# Substitutions in a minibinder against a Flavobacteriaceae excisionase family protein

Target, an excisionase family DNA binding protein from Flavobacteriaceae: MEKSILLHNITPNELKDLIIADLKIELEKILNRVNEQENYSVDEVSKLLDCSKLTVYNYIKKGVLPASKIGRRHIIKKSDLDASIKEVKSLKYKR

Starting binder, 63 residues: SKEKENFVKKVTKEAKQLAKELIKNSKSSKASKIKKKSLFKKEIKKVKKRAKVLWEILIAQNQ

Co-folded model of the target and the binder:
């Protein structure tokens, strides 16, 4: 209801500015959330590296990507992932 | 309409520029930067949908 009231008597440029301002708030929330994430799952790493989960498991087995296990789950630290990203990208291109 | 398409294109262009600036200005690890880009791409898709809806509301309320 309040957003409908805010649209009265505004120009298309003013609407654009409102949309962009709302987007900035959402993007800043995402920045904060991602900056605080310290641990990654195999699924998250596969999406980050744009590869299959099987490929990520192989990188872990080869020792290219350090990981810890809790039960059957692998946990990859952000710092280890960051250190490994350059080497992992080189292995993708060698295929 | 043509005007709607032009509005959505303008909003989308500015959204992409804002995303690039925020990522450029943020202190980021490599993993964080890749994840931010992926999530920002999703948010830009949502903005395109929102721009279409809000344009229709704007036109309806100003007639």
């Amino acid at each position: 209801m309040e957003k409908s009231i805010l649209l009265h008597n505004i120009t298309p440029n003013e609407l654009k500015d409102l949309i962009i301002a709302d987007l900035k708030i959402e993007l800043e929330k995402i920045l904060n959330r991602v900056n605080e994430q310290e641990n990654y799952s195999v699924d998250e790493v596969s999406k980050l590296l744009d590869c299959s989960k099987l490929t990520v498991y192989n990188y872990i087995k080869k020792g290219v990507l350090p990981a810890s296990k809790i039960g059957r789950r692998h946990i990859i630290k952000k710092s280890d992932l960051d250190a490994s990203i350059k080497e992992v990208k080189s292995l993708k291109y060698k295929r | 309409s043509k005007e709607k398409e032009n509005f959505v294109k303008k909003v989308t262009k500015e959204a992409k520029q804002l995303a690039k600036e925020l990522i450029k200005n943020s202190k980021s690890s490599k993993a964080s930067k890749i994840k931010k880009k992926s999530l920002f791409k999703k948010e830009i898709k949502k903005v395109k949908k929102r721009a279409k809806v809000l344009w229709e509301i704007l036109i309806a309320q100003n007639q």

The binder's two helices lie along a largely hydrophobic stretch of the target, from Leu7 through Leu15, Ile19, Leu23, Leu27 and Ile30 to Val34. The binder's connecting loop and the start of its second helix reach target Leu48, Lys78, Asp82 and Ile85. All structures and binding effects are computed, and none has been tested experimentally.

Each step modifies the running best, initially the starting binder. Substitutions always refer to binder residues.

## Step 1: Lys10Arg, Glu14Arg, Ala31Leu

Lys10 hydrogen-bonds to target Asn13, Glu14 forms a salt bridge with target Lys16, and Ala31 contacts target Leu81. The variant's predicted affinity is close to that of the running best, which stays. Both polar links disappear, while Leu31 adds contact with target Tyr40. Either the links contribute little or the added packing offsets their loss.

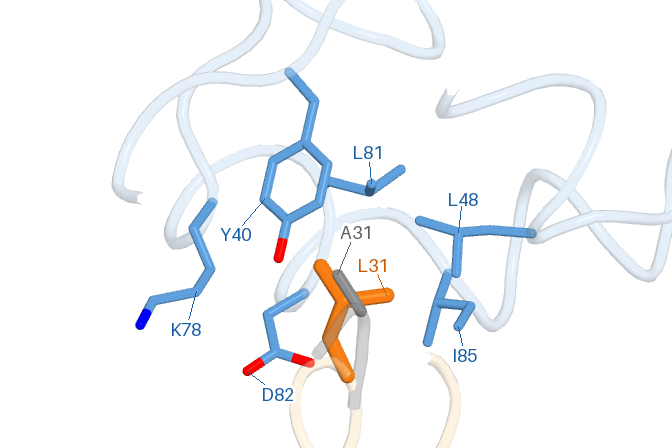
Ala31Leu near target Tyr40 and Leu81, with the old side chain gray, the new one orange and target residues blue. In every panel, a dashed line is a polar contact in that particular model; the text goes by what most predictions agree on, which may be fewer bonds.

## Step 2: Val47His, Gln61Ser

Val47 rests on target Leu23, and Gln61 on target Leu7. The computed verdict is neutral, and neither substitution is kept. His47 still meets target Leu23, whereas the short Ser61 only grazes target Leu7, suggesting some latitude at both positions.

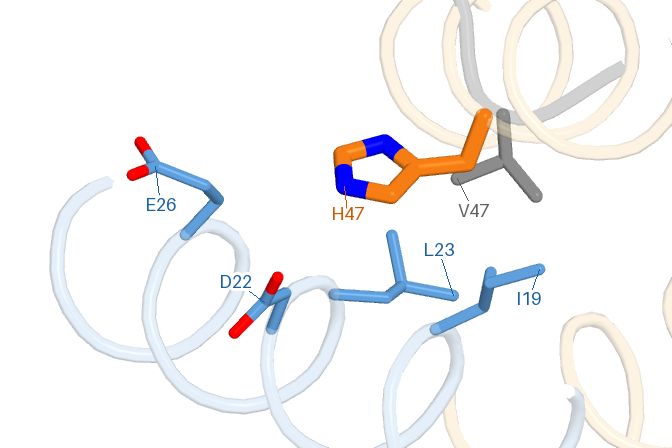
Val47His beside target Ile19, Asp22, Leu23 and Glu26.

## Step 3: Val11Leu, Leu54Val

Val11 contacts target Lys16, while Leu54 spans target Leu7, Leu15 and Ile19. The variant is predicted to associate about as readily as the running best and is set aside. Leu11 reaches target Ile19 and Ile20, but Val54 retains only target Leu15. Lengthening one hydrophobic side chain may compensate for shortening the other.

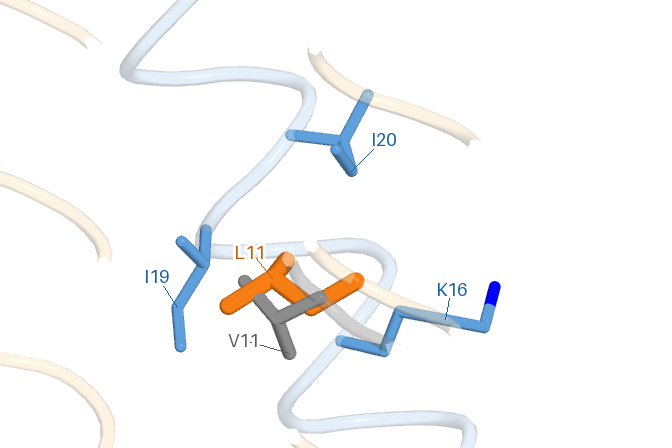
Val11Leu among target Lys16, Ile19 and Ile20.

## Step 4: Phe40Tyr, Leu58Tyr

Phe40 covers target Leu27, Ile30 and Leu31, and Leu58 lies against target Ile10, Pro12 and Leu15. The pair is expected to leave affinity essentially intact and is not adopted. The tyrosines keep most of this packing and hydrogen-bond to the target backbone, Tyr40 at Leu27 and Tyr58 at Ile10. Those bonds may only repay the cost of removing water from the hydroxyls.

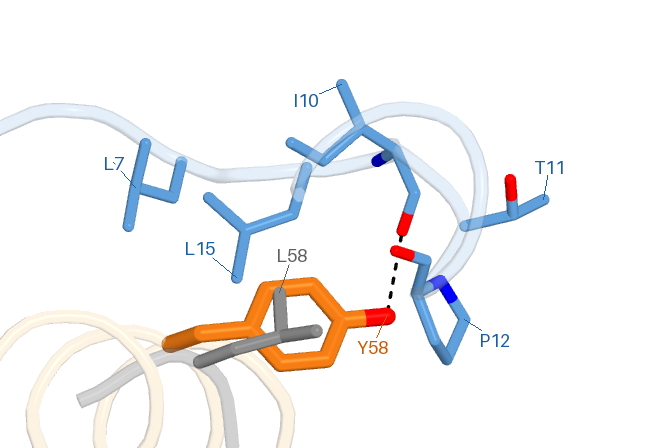
Leu58Tyr with target Leu7, Ile10, Pro12 and Leu15.

## Step 5: Lys30Glu, Lys36Leu

Lys30 touches target Ile85 and makes a backbone hydrogen bond with target Asp82. Lys36 lies across target Leu31 and Val34 and bonds to target Asn35. In the model, this variant binds more tightly, and it becomes the running best.

Glu30 preserves the backbone bond. Leu36 gives up its bond but adds target Ile30 to its packing. Leucine plausibly suits this nonpolar patch better than a charged lysine, although the charge reversal at position 30 may also contribute.

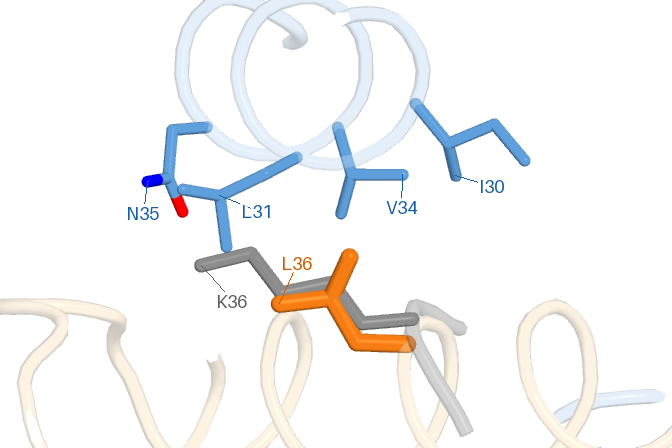
Lys36Leu against target Ile30, Leu31, Val34 and Asn35.

## Step 6: Phe7Met, Ile34Gln

Phe7 contacts target Pro12, Leu15, Lys16 and Ile19, while Ile34 sits against target Leu48 and Ile85. Weaker binding is computed, and the pair is dropped. Met7 retains only target Pro12 and Leu15, Gln34 makes no stable contact, and binder Ser29 and Glu30 lose their bonds to target Asp82. Reduced hydrophobic packing at either site could be responsible.

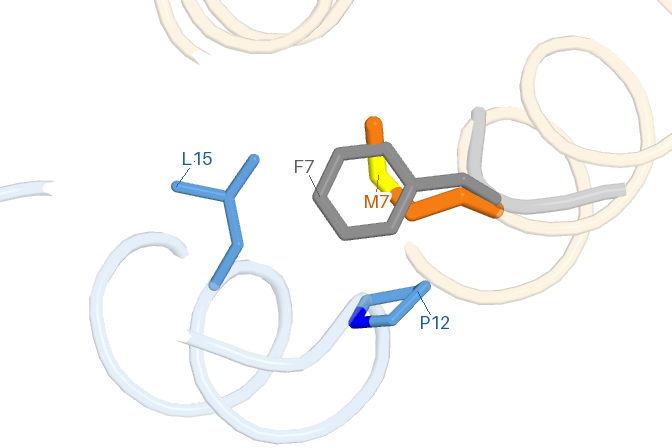
Phe7Met near target Pro12 and Leu15, with the old binder overlaid on the new pose.

## Step 7: Val11His, Glu14Tyr, Leu58Trp

Val11 touches target Lys16 and Ile19, and Glu14 pairs with target Lys16. Leu58 meets target Leu7, Ile10, Pro12 and Leu15. Predicted affinity roughly equals that of the running best, which is retained. Trp58 keeps the packing and adds a hydrogen bond to the backbone of target Ile10. His11 loses target Ile19 and Tyr14 loses the salt bridge, so opposing effects may cancel.

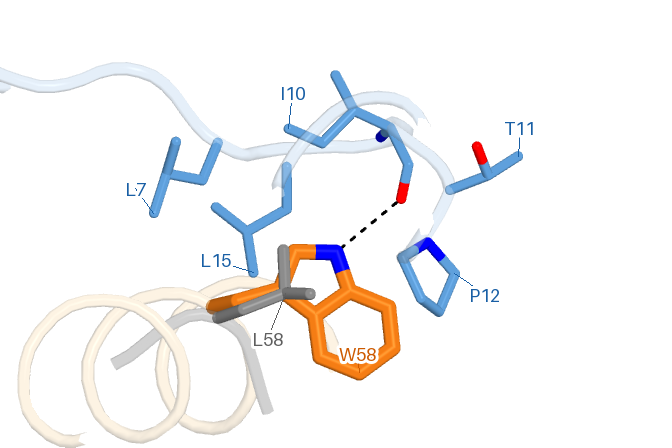
Leu58Trp among target Leu7, Ile10, Pro12 and Leu15.

## Step 8: Glu30Asp, Ile57Val

Glu30 bonds through the backbone to target Asp82, and Ile57 contacts target Ile5 and Leu7. The prediction for these shorter side chains is neutral, so neither is carried forward. Asp30 preserves both the charge and the bond. Val57 loses only target Ile5, apparently a minor contact.

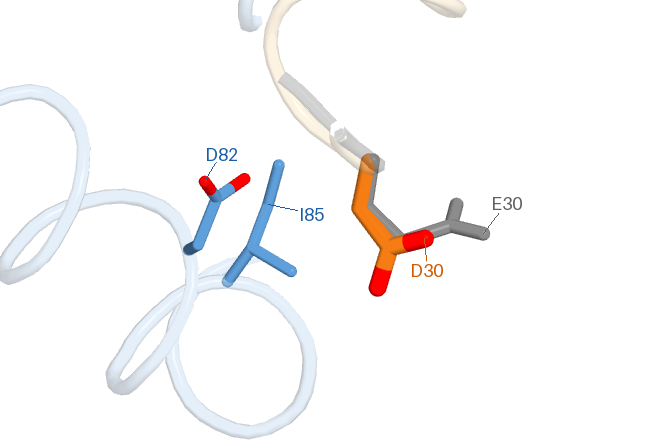
Glu30Asp beside target Asp82 and Ile85.

## Step 9: Glu43Lys, Gln61Met

Glu43 lies on target Leu27 and Ile30, and Gln61 hydrogen-bonds to the backbone of target Ile5 and Leu7. The modelled variant associates about as readily as the running best and does not replace it. Lys43 keeps the same partners, suggesting that its carbon chain matters more than its charge. Met61 trades the bonds for packing on target Leu7 and His8.

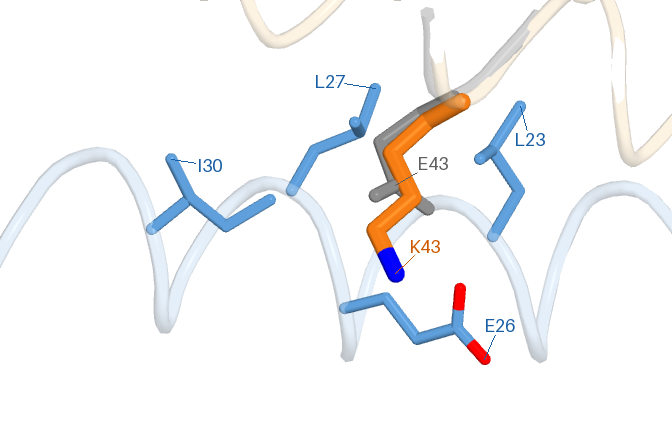
Glu43Lys near target Glu26, Leu27 and Ile30.

## Step 10: Glu14Asp, Leu22Ile, Ser32Asp

Glu14 pairs with target Lys16, Leu22 contacts target Leu27, and Ser32 only brushes target Val34, Asn35, Tyr40 and Lys78. These substitutions are expected to lower affinity and are discarded.

Asp14 and Ile22 keep those interactions, and Asp32 gains a hydrogen bond to target Tyr40 and a salt bridge with target Lys78. However, binder Glu30 loses its bond to target Asp82, and binder Ile34 leaves target Ile85. The new polar links may come at the expense of the neighboring fit.

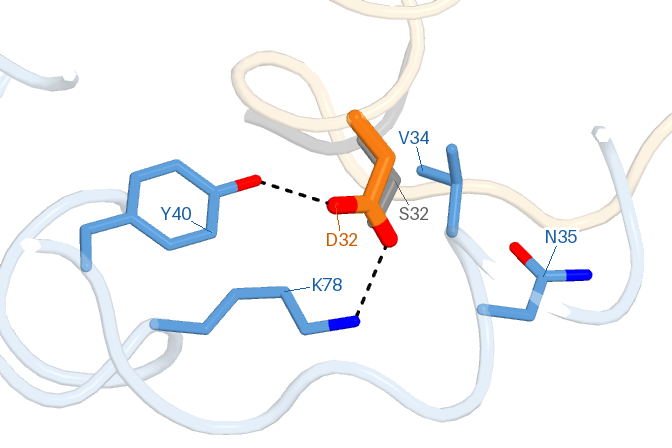
Ser32Asp among target Val34, Asn35, Tyr40 and Lys78.

## Step 11: Val11Tyr, Leu22Ser, Asn62Tyr

Val11 contacts target Lys16 and Ile19, Leu22 meets target Leu27, and Asn62 skims the target loop from Leu7 to Ile10. Modelled binding is much like that of the running best, which stands. Tyr11 keeps valine's partners, Ser22 and Tyr62 make little or no contact, and binder Phe7 loses most of its packing. The contacts do not explain why these losses are tolerated.

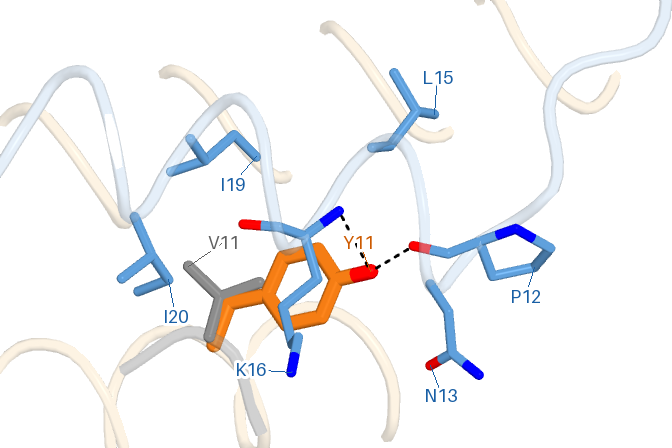
Val11Tyr near target Leu15, Lys16, Ile19 and Ile20.

## Step 12: Ser26Asn, Lys27Leu, Leu58Trp

Ser26 grazes target Leu31, Lys27 has no stable partner, and Leu58 contacts target Leu7, Ile10, Pro12 and Leu15. Tighter binding is computed, and all three substitutions enter the running best.

Asn26 rests on target Leu31 and bonds to target Asn35, while binder Leu27 makes no lasting contact. Trp58 again bonds to the backbone of target Ile10, and binder Asn62 to that of target Leu7. Because Trp58 also appears in the neutral step 7, its benefit, if any, may depend on the accompanying substitutions.

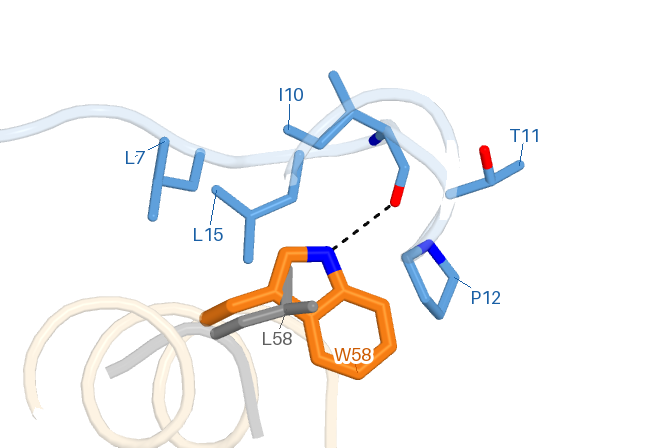
Leu58Trp beside target Leu7, Ile10, Thr11, Pro12 and Leu15.

## Step 13: Glu30Gln, Phe40Trp

Glu30 contacts target Asp82 and Ile85, and Phe40 covers target Leu27 and Ile30. Predicted affinity trails that of the running best, and the variant is dropped. Both new residues keep these partners, but binder Asn26 and Gln61 lose bonds to target Asn35 and His8, respectively. The bulkier ring may shift the binder, though the contacts do not settle the cause.

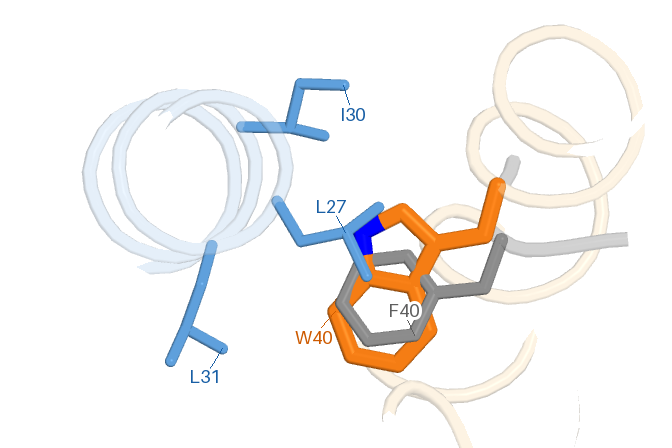
Phe40Trp against target Leu27, Ile30 and Leu31.

## Step 14: Leu18Asn, Ile34Pro, Asn62Asp

Leu18 contacts target Leu23, Lys24 and Leu27, and Ile34 meets target Leu48. Asn62 bonds to the backbone of target Leu7 and Asn9. The computed verdict is a large loss, and none of the three is kept.

All three new residues make little or no contact, and binder Ser29 and Glu30 again release target Asp82. Asparagine is a poor match for a leucine-rich surface, and proline probably distorts the start of the second helix. Their separate costs are unresolved.

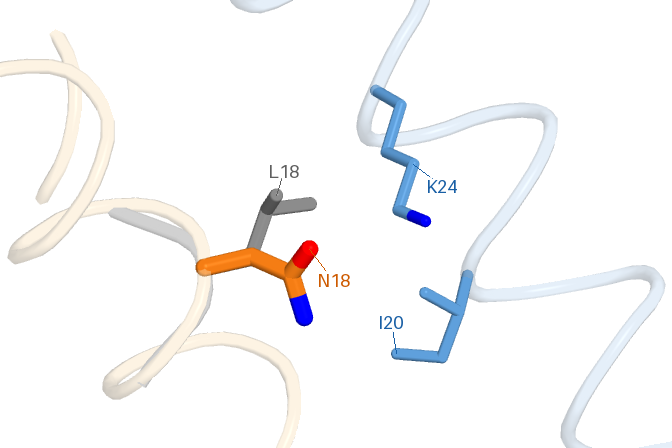
Leu18Asn near target Ile20 and Lys24, with the old binder overlaid on the new pose.

## Step 15: Lys10Arg, Leu36Lys, Phe40Leu

Lys10 engages target Asn13 and Lys16. Leu36 contacts target Ile30, Leu31 and Val34, next to Phe40 on target Leu27 and Ile30. The variant is predicted to associate far less readily than the running best and is discarded.

Arg10 makes only glancing contact, as in the neutral step 1. Lys36 regains the bond to target Asn35, but both it and Leu40 lose target Ile30. Uncovering that hydrophobic residue while returning a charge to the patch is a plausible cause.

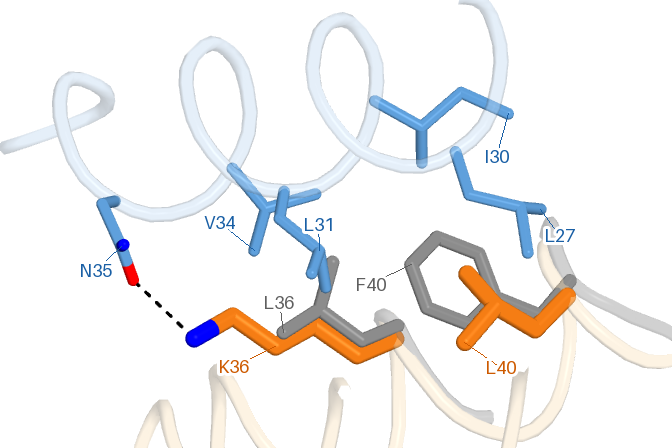
Leu36Lys and Phe40Leu along target Leu27, Ile30, Leu31, Val34 and Asn35.

## Step 16: Ser28His, Leu36Thr, Asn62Phe

Ser28 brushes target Asn35, Leu36 contacts target Ile30, Leu31 and Val34, and Asn62 bonds to the target backbone. These substitutions are expected to leave affinity about the same and are not adopted. His28 and Phe62 have no stable partners, and Thr36 makes only faint contact. Binder Leu27 now reaches target Leu31 and may compensate. Position 36 may also tolerate a small neutral residue better than lysine.

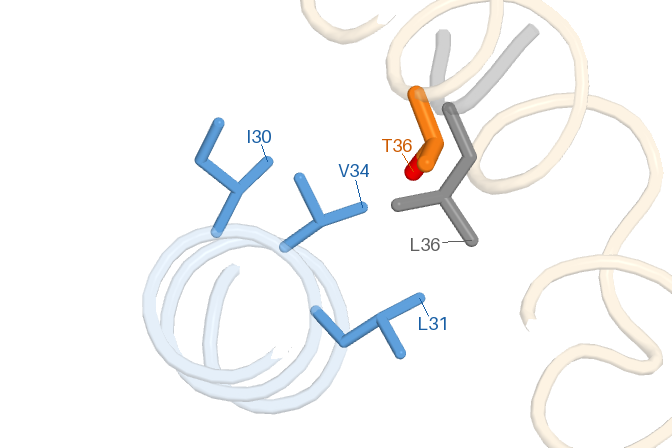
Leu36Thr near target Ile30, Leu31 and Val34.

## Step 17: Glu14Lys, Leu54Tyr

Glu14 pairs with target Lys16 but lies near the like-charged target Asp17. Leu54 contacts target Ile5 and Ile19. The variant is predicted to bind much like the running best, which remains. Lys14 keeps only its packing on target Ile20, so losing the salt bridge may be balanced by relief of repulsion. Tyr54 exchanges target Ile5 for Leu15.

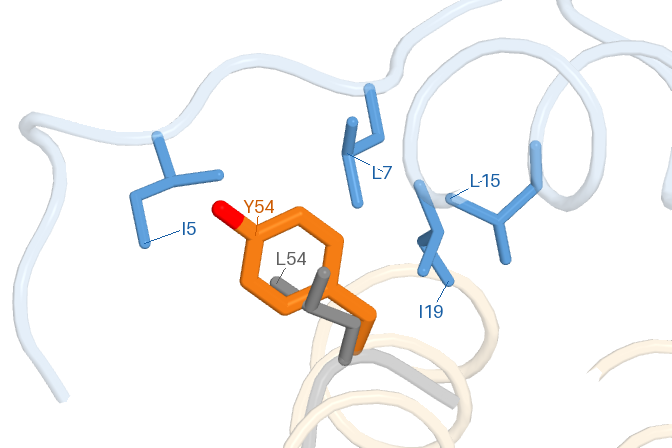
Leu54Tyr among target Ile5, Leu7, Leu15 and Ile19.

## Step 18: Glu30Gln, Leu54Ile

Glu30 contacts target Asp82 and Ile85, and Leu54 meets target Ile5 and Ile19. Computed binding is essentially unaltered, and the pair is set aside. Gln30 keeps both contacts, while Ile54 rests on target Leu15 and Ile19. The apparent tolerance of Gln30 makes Trp40 the likelier source of the loss in step 13.

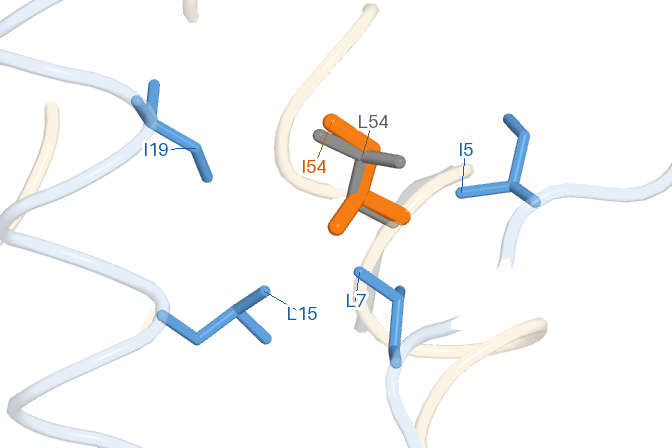
Leu54Ile with target Ile5, Leu7, Leu15 and Ile19.

## Step 19: Leu36Phe, Ser38Leu

Leu36 contacts target Ile30, Leu31 and Val34, whereas Ser38 has no stable partner. Predicted affinity exceeds that of the running best, and both substitutions are kept.

Phe36 spans target Leu27, Ile30 and Leu31, and Leu38 reaches target Leu48. Binder Leu27 settles on target Leu31 and Val34, although binder Asn26 loses its bond to target Asn35 and Phe40 leaves target Ile30. Broader hydrophobic coverage probably explains the gain, which cannot be assigned to either substitution alone.

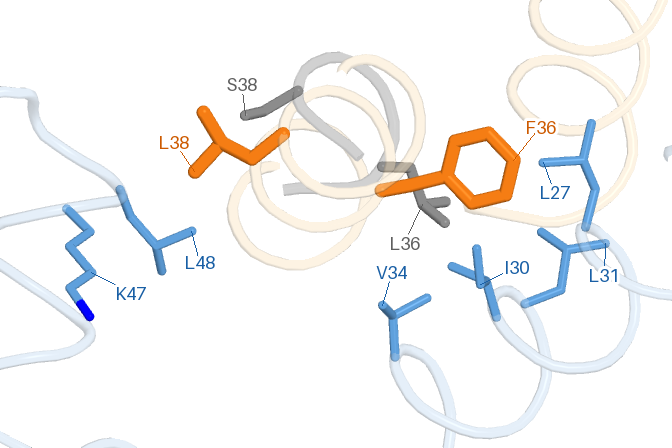
Leu36Phe and Ser38Leu near target Leu27, Ile30, Leu31 and Leu48.

## Overall best design

The step 19 variant is the overall best, carrying Ser26Asn, Lys27Leu, Lys30Glu, Lys36Phe, Ser38Leu and Leu58Trp. It is predicted to bind far better than the starting binder, and its interface is modelled with confidence.

Final binder: SKEKENFVKKVTKEAKQLAKELIKNNLSSEASKIKFKLLFKKEIKKVKKRAKVLWEIWIAQNQ

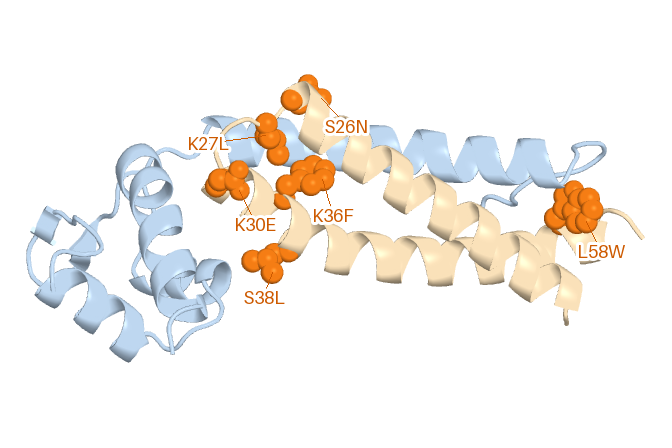
The final complex, with the target pale blue, the binder pale orange and side chains that differ from the start as orange spheres.

## What the target wants from a binder

The predictions favor hydrophobic coverage of target Leu23, Leu27, Ile30, Leu31 and Val34, provided here chiefly by binder Leu18, Phe36 and Phe40. Binder Ile34 and Leu38 extend this coverage to target Leu48. At the other end, binder Phe7, Leu54 and Trp58 cover the patch around target Pro12, Leu15 and Ile19, with tryptophan also bonding to the target backbone.

The predictions also favor preserving the backbone bond from binder position 30 to target Asp82, since every variant that loses it fares worse. Binder positions 11, 14, 43, 54 and 61 accept varied side chains, and neither the salt bridge at position 14 nor an added one at 32 shows a clear benefit.

The choices to avoid are lysine at binder position 36, asparagine at 18, glutamine or proline at 34, and leucine or tryptophan at 40. Each of these cautions is inferred from substitutions made in combination.